The starting design is a 123-residue nanobody that sits against a largely helical face of DmsD, a Tat proofreading chaperone from Desulfovibrio, and holds it mainly through CDR1 and CDR3.

Target sequence, possibly a single domain of the protein: MEQEKLTQYVVALQFCSRIFQNSPDEDLLRGVIGGGLLQGFGAWACFRPSELAEKLWNGVLDPKGHAAALAAAYPAEAAQDSCRALYLDLHMDHLALFSGPQPAAAPWESVWREKDRLLFGRRTQEVRDCYREWGLAAERDGHEPEDHLGLELAFILFLVQNMGGAVASSQGQSPKAALAAFMDGHILAWAGDCLKKTSECASTVFCREMSALCCLLLGNVRALVQE

Starting nanobody: QVQLVESGGALVQPGGSLRLSCAASGFLFMFNPMRWYRQAPGKEREWVAGISRSGGSTSYEDSVKGRFTISRDDARNTVYLQMNSLKPEDTAVYYCAAAGYLVPIKNDEYAYWGQGTQVTVSS

The predicted pose of the binder on its target:
């Protein structure tokens, strides 16, 4: 894969992993908006049209439209003074979507896949075991269950970054084989529904459009290991 | 692309001090926990210190605790290692690394590495 395209996948995965775990703080908003990152997404390979992403979304995804809506809502001048008001809007949206006693779009695999819809179910343990096969654990400062959307994205990021190397799991699995298996067995089994619900319930353009772009990202990442 | 460049390594006498710097280039530097590792001649690379994304949580390997301090300056995309009361056993090439939300359990090396900077503690 061309180095520039690989970098787009890496940055997109890192960004999505970050923003679904925590709302953007003021410094991040200033850097991202003021630096023009959002204006570039419409041209990125990792956000191109994906039949798989539309299947996961159960609907139409328009990458250029989603990227354009995001860019139009957050032009670079929105970051010139203070990002405090933007931060507060995104913080409140993030809380309603992902936190509290009844999050609108619960960001944990076990909630979507277990009959009791509780945290720390069988899927949480399975995901933790996947990380451990690669010598990884959630950082101690984090307080999220291992099957959180942002952590599953972080594991995908790890595998993508290592696809060109000689690294193998404790079971001898290649990063490409692990990426396909983990995506099919875990994140793709639930994240499309979660991201669609995020888009439907979001109060900000940021969360609405980033959830659609994240779904496109998942479809395009999965395609890397079929080619 | 992520690049990490360590600097500040030197020859110093026992009891001396050094400040290492690691300059990172990349739009998303502020999302990465940062870590310092070192590799002495003939030994495996070992973890030395870590700092959280916010800078509010730091951790240290037992042999350096109280002598080394890790810090970060996100405006400059730089992480620092202040090394005090240096001992000959601190002689090593020092590397910084950018970590993600998933970290190695036993210091396996999956993060980006710099070229390293040599620290030599000798009379």
């Amino acid at each position: 894969m061309e180095q520039e395209k690989l970098t787009q996948y890496v940055v997109a995965l890192q960004f999505c992993s970050r923003i679904f775990q925590n709302s953007p703080d003021e410094d991040l908003l200033r850097g991202v908006i003021g630096g023009g990152l959002l204006q570039g997404f419409g041209a990125w390979a990792c956000f191109r049209p994906s039949e798989l992403a539309e299947k996961l979304w159960n609907g139409v995804l328009d990458p250029k439209g989603h990227a354009a809506a995001l860019a139009a809502a957050y032009p670079a001048e929105a970051a010139q003074d203070s990002c405090r008001a933007l931060y507060l809007d995104l913080h409140m949206d993030h809380l309603a979507l992902f936190s509290g006693p009844q999050p609108a779009a619960a960001p944990w695999e076990s909630v979507w896949r277990e009959k009791d819809r509780l945290l720390f179910g069988r899927r949480t343990q399975e995901v933790r075991d996947c990380y451990r096969e690669w010598g990884l654990a959630a950082e101690r400062d984090g307080h999220e269950p291992e099957d959180h959307l942002g952590l599953e994205l972080a594991f995908i990021l790890f595998l993508v970054q290592n696809m060109g190397g000689a690294v193998a799991s404790s079971q001898g699995q290649s990063p490409k084989a692990a990426l396909a298996a983990f995506m099919d067995g875990h994140i793709l089994a639930w994240a499309g529904d979660c991201l669609k619900k995020t888009s439907e319930c979001a109060s900000t353009v940021f969360c609405r459009e980033m959830s659609a772009l994240c779904c496109l990202l998942l479809g395009n990442v999965r395609a890397l290991v079929q080619e | 692309q992520v690049q990490l460049v360590e600097s500040g390594g030197a020859l110093v006498q026992p009891g001396g001090s050094l400040r290492l710097s690691c300059a990172a280039s990349g739009f998303l530097f502020m999302f990465n926990p940062m870590r310092w590792y070192r590799q002495a001649p003939g030994k495996e690379r070992e973890w030395v210190a870590g700092i959280s994304r916010s800078g509010g949580s730091t951790s240290y390997e037992d042999s350096v605790k109280g002598r080394f301090t890790i810090s970060r300056d996100d405006a400059r995309n730089t992480v620092y290692l202040q090394m005090n009361s240096l001992k000959p056993e601190d002689t090593a090439v020092y590397y910084c690394a950018a970590a993600g939300y998933l970290v190695p359990i036993k210091n396996d090396e999956y993060a980006y590495w710099g070229q390293g900077t040599q620290v030599t503690v000798s009379s």

All structures and outcomes here come from computed predictions, not from measurements of binding. Numbering runs sequentially along each chain, without an antibody scheme, and residues belong to the binder unless assigned to the target.

In CDR3, the backbones of Y101, V103 and I105 hydrogen-bond to those of target E139, A137 and G135, pairing the loop with a short target strand. L102 reaches into a hydrophobic pocket formed by target Y131, L136, A138, A154 and F155. In CDR1, F31 rests on target Q14, F15, R18 and L28.

The first mutant, A99I/K106R, probably binds the target far more tightly. Neither CDR3 position touches the target steadily, before or after. Elsewhere, Q1 gains a backbone hydrogen bond to target Q3, and F27 settles against target Q14. The effect may be indirect, perhaps through loop shape, but the contacts do not reveal which change matters. Both are carried forward.

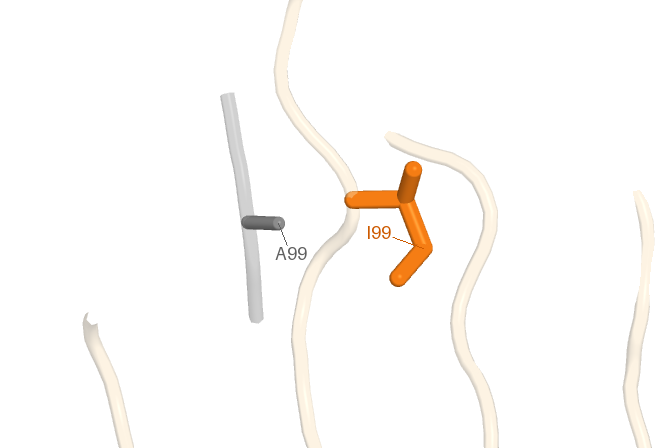
A99I, with the old side chain gray and the new one orange; target residues, blue in close-ups, are too distant to appear here. Dashes in these pictures mark polar contacts in a single prediction; the description keeps to bonds found in a majority of the models.

It seems that G56R/V103L, placed in the best design so far, is inconsequential for predicted binding. In CDR2, R56 forms a salt bridge to target D27 where glycine made no steady contact, but it also approaches target R30, whose positive charge may cancel the benefit. L103 preserves valine's backbone bond to target A137 and its packing against target E139. Neither change is kept.

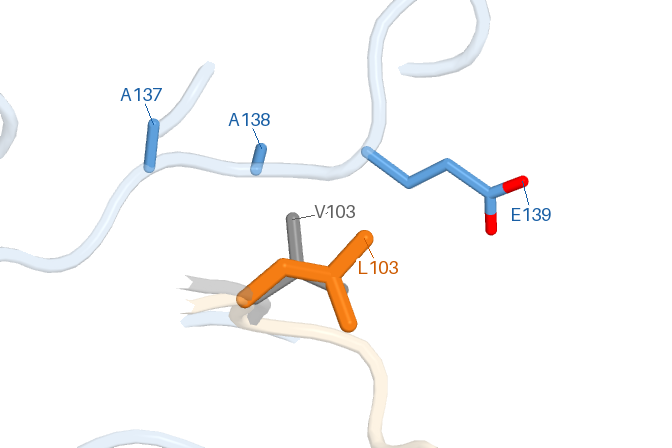
V103L beside target A137, A138 and E139.

For the R53K/Y101Q mutant, the predicted strength of binding shrinks. R53 in CDR2 has a salt bridge to target D25, whereas K53 lies near the like charge of target R18. Q101 hydrogen-bonds to target S17 and Q21, but gives up tyrosine's packing against target R18 and Q21 and the backbone bond to target E139. Either change could explain the decline, and both are dropped.

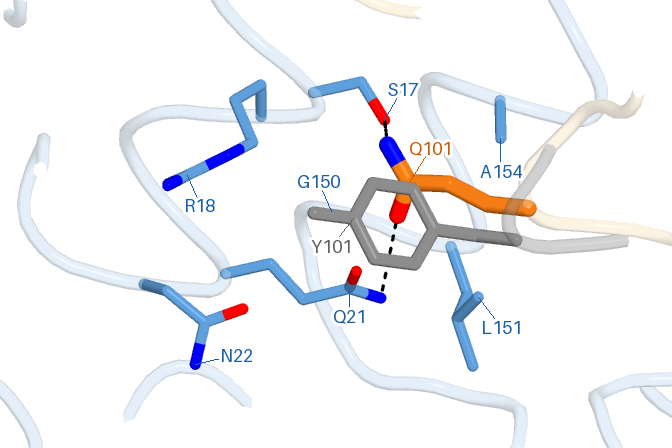
Y101Q among target residues including S17, R18 and Q21.

Taken as a pair, L28S/P104R appears to disfavor binding in the model. Serine retains the backbone hydrogen bond to target Q14 but loses leucine's nonpolar contact with target V11. R104, like the proline it replaces, only grazes the target around G135 and L136, while L102 loses contact with target A138. Reduced packing and a looser CDR3 are both plausible causes, and the mutant is set aside.

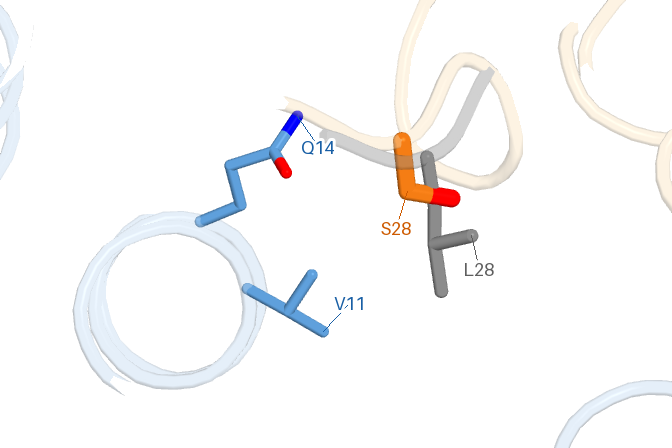
L28S beside target V11 and Q14.

The predicted affinity of S54Y/Y101R, set against the best design so far, comes out behind. Y54 in CDR2 lies against target D27 and L28, where serine only brushed the aspartate, and F31 gains contact with target V32. R101 keeps the backbone bond to target E139 and hydrogen-bonds to target Q21 and N22, but no longer rests on target R18. Both replacements of Y101 lose that contact, suggesting that an aromatic ring suits the spot better than a flexible polar chain. Neither change is kept.

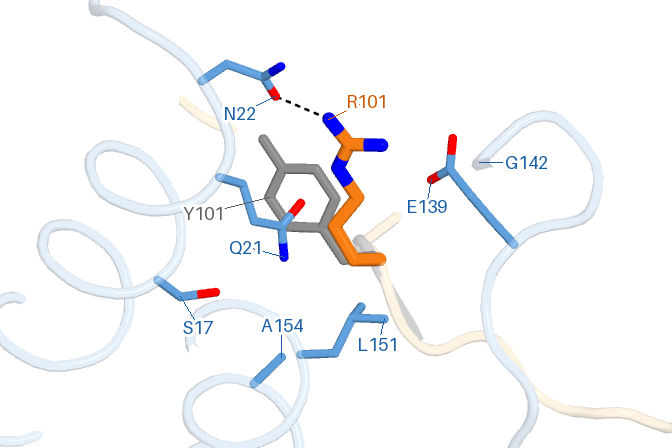
Y101R with target residues including Q21, N22 and E139.

F31Y/P33K is predicted to leave the nanobody binding more tightly. Y31 keeps contact with target Q14 but exchanges target F15 and L28 for S17, R18 and L157, hydrogen-bonding to the serine. K33, where proline had no steady contact, forms salt bridges to the acidic target loop residues E139 and D141. Binder L28 shifts from target V11 onto Q14 and F15, and the contacts gained earlier by Q1 and F27 disappear. Both CDR1 changes add complementary polar chemistry, so neither can take sole credit. This mutant becomes the best design so far.

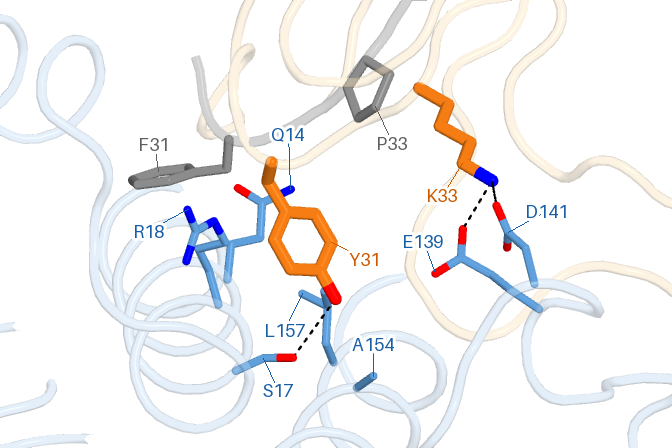
F31Y/P33K with target residues including S17, R18, E139 and D141.

Y31D/L102F, introduced into this design, seems strongly unfavorable to predicted binding. D31 makes a salt bridge to target R18 but loses the tyrosine's contacts with target Q14, S17 and L157. F102 stays in the pocket and additionally touches target A137 and L151. Touching more residues need not mean fitting better: the ring may crowd the pocket, or the loss of Y31 may dominate. Both changes are discarded.

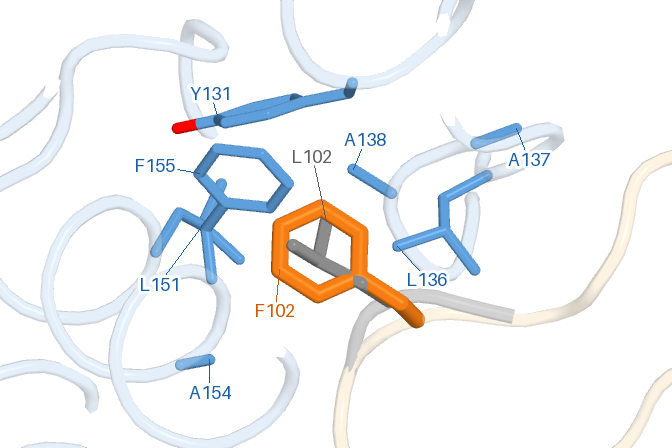
L102F among target residues including Y131, L136, L151 and F155.

For L102R/E109A, the computed strength of binding shrinks sharply. The mutant cannot be placed reliably on the target, so its contacts are unknown. E109 in CDR3 only skims target G135 beforehand, whereas L102 occupies the hydrophobic pocket. The cost of burying a charge there makes arginine the likelier cause, and the pair is not kept.

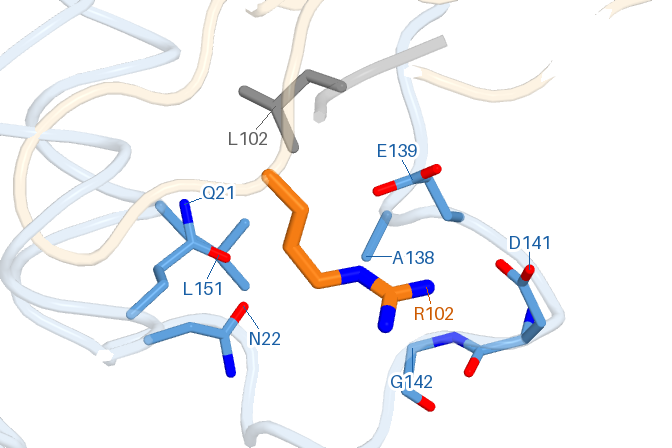
L102R, laid onto the earlier design's pose, with target residues including Q21, E139 and D141.

Taken together, the changes Y31A/G100K appear to disfavor modelled binding greatly. No dependable bound arrangement emerges. Alanine lacks both the ring that packs against the target helices and the hydroxyl available to target S17. Lysine replaces a CDR3 glycine that just brushes target E139, and the loop may have little room for it despite the attractive charge. Neither change is retained.

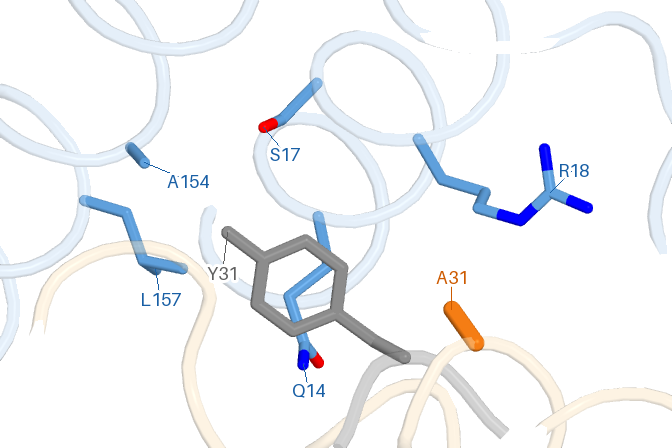
Y31A with target Q14, S17, R18, A154 and L157.

The predicted affinity of G56R/Y110F comes out ahead of the best design so far. R56, replacing a glycine without steady contacts, this time only grazes target D27. Y110 in CDR3 has no steady contact in the preceding design, but F110 nestles against target W134, F158 and V167. Removing the hydroxyl plausibly suits this nonpolar patch, although no mutant tests that change alone. Y112 loses a hydrogen bond to target Q161. Both changes are carried forward.

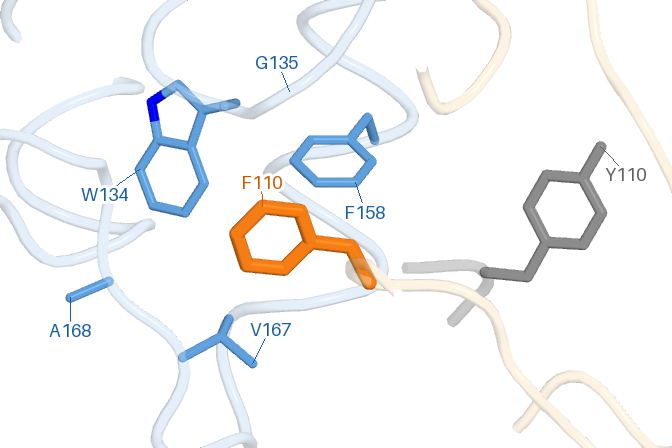
Y110F, with the old binder laid onto the new pose, near target residues including W134, F158 and V167.

Y31F/P104V is expected to leave the nanobody binding far less tightly. F31 loses the hydrogen bond to target S17 and the contact with target L157, returning to target F15 and L28, while binder L28 loses its hold on target F15. V104 only skims target L136, against which proline packs. The missing hydroxyl and the missing proline ring could each contribute, and the mutant is dropped.

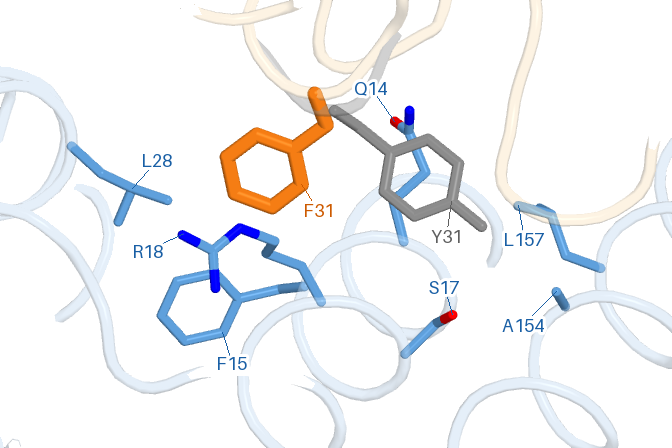
Y31F among target residues including F15, S17, R18 and L28.

It seems that L102G/P104V, placed in the best design so far, is highly unfavorable to predicted binding. The model finds no convincing placement. Glycine leaves nothing to fill the target pocket, and both changes give the backbone more freedom where it pairs with the target strand, which may compound the loss. Neither is kept.

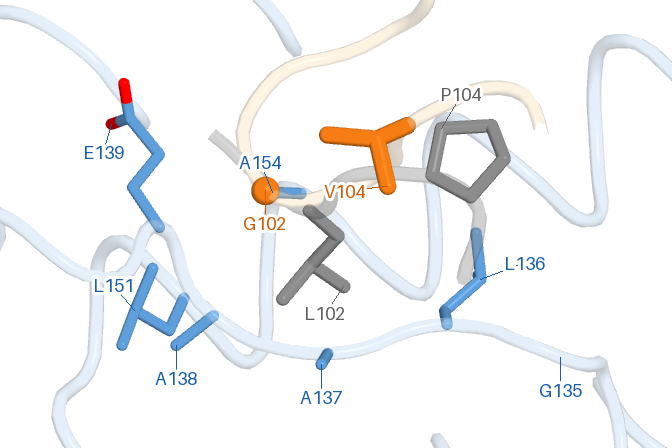
L102G/P104V, laid onto the earlier design's pose, with target residues including L136, A138 and A154.

For M30I/L102G, the predicted strength of binding falls steeply. M30 in CDR1 lies against target D27 and L28 beforehand, but the mutant's position is too uncertain to say whether isoleucine does likewise. A similar result with a different partner change points toward the emptied pocket as the shared cause. The best design so far stands.

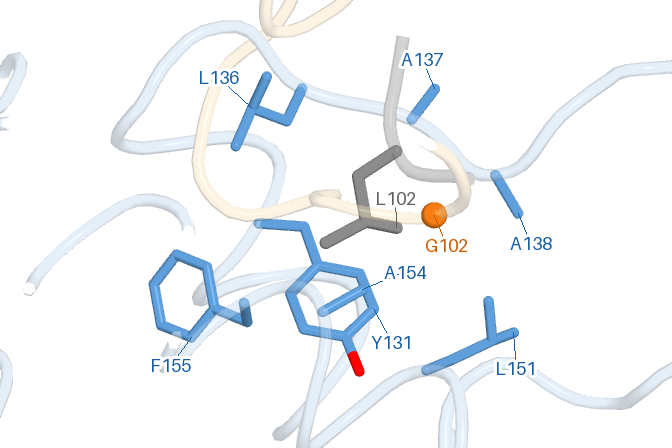
L102G, laid onto the earlier design's pose, with target residues including Y131, L136 and F155.

In combination, L102G/V103L appears to disfavor computed binding severely, again without a trustworthy bound structure. V103L was part of a neutral mutant earlier and kept valine's contacts there, so losing the L102 side chain is the simpler explanation. A leucine next door apparently cannot stand in for it, and the pair is discarded.

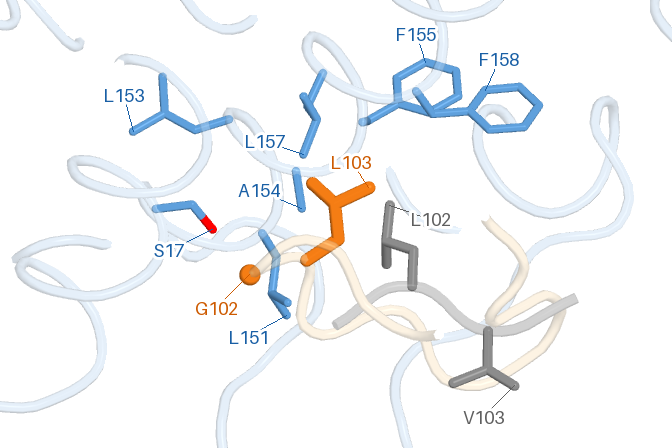
L102G/V103L, laid onto the earlier design's pose, with target residues including L151, A154 and F155.

The predicted affinity of V103L/P104V, set against the best design so far, comes out far behind. Its placement is unresolved even though L102 is present. Given the earlier tolerance of V103L, albeit in a different background, suspicion falls on P104V. Proline may hold the backbone so that its neighbors can bond to target A137 and G135, an inference consistent with the decline of every mutant that replaces it. Neither change is kept.

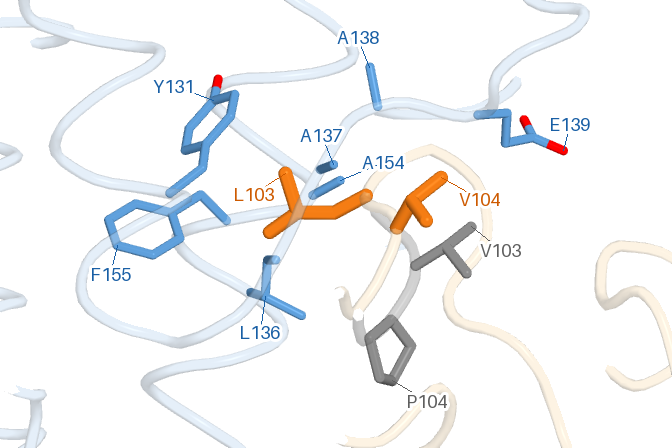
V103L/P104V, laid onto the earlier design's pose, with target residues including L136, A137 and E139.

Y31H/L102M probably leaves the nanobody binding far less tightly. H31 lies against target F15, R18 and L28 and lacks the bond to target S17. M102 reaches all of leucine's pocket partners plus target L151, though its flexible chain may cost more to hold in place. Elsewhere, M30, I105 and F110 lose contact with target D27, A137 and W134, respectively. The two effects cannot be separated, and both changes are dropped.

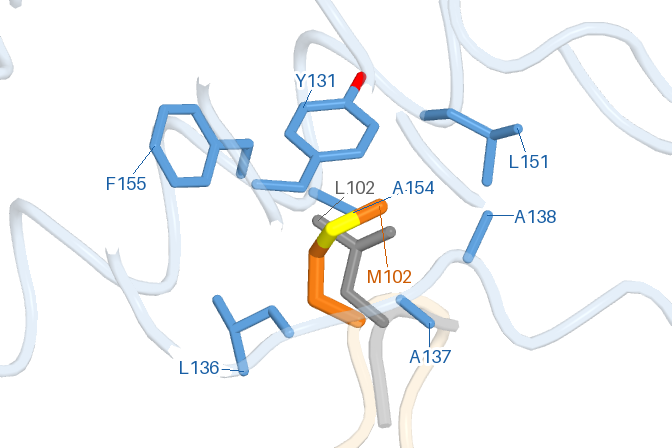
L102M among target residues including Y131, L136, L151 and F155.

The best design overall carries F31Y/P33K/G56R/A99I/K106R/Y110F. It is predicted to bind far better than the starting nanobody, and its interface is modelled with confidence.

Final sequence: QVQLVESGGALVQPGGSLRLSCAASGFLFMYNKMRWYRQAPGKEREWVAGISRSGRSTSYEDSVKGRFTISRDDARNTVYLQMNSLKPEDTAVYYCAAIGYLVPIRNDEFAYWGQGTQVTVSS

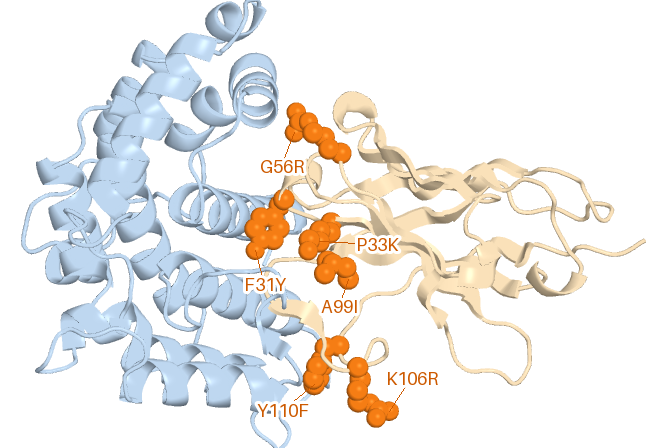
The final complex, with the target pale blue, the binder pale orange and side chains that differ from the start as orange spheres.

Against this target, the predictions favor a CDR3 whose backbone pairs with target G135 to E139, with leucine at 102 in the hydrophobic pocket, proline at 104 and tyrosine at 101 against target R18 and Q21. Around this core, they favor tyrosine at 31 to combine packing with a hydrogen bond to target S17, lysine at 33 facing target E139 and D141, and phenylalanine at 110 on the nonpolar patch around target F158. R53, which in the final design also pairs with target E139, is worth retaining, as is the I99/R106 pair despite its lack of direct contacts.

Because the changes come in pairs, these preferences for single positions remain inferences. The predictions weigh most heavily against mutants that empty the pocket or offer it a charged, aromatic or more flexible side chain, put valine in place of P104, or remove the tyrosine at 31. They also disfavor trading the ring of Y101 for a flexible polar chain, even one that makes new hydrogen bonds.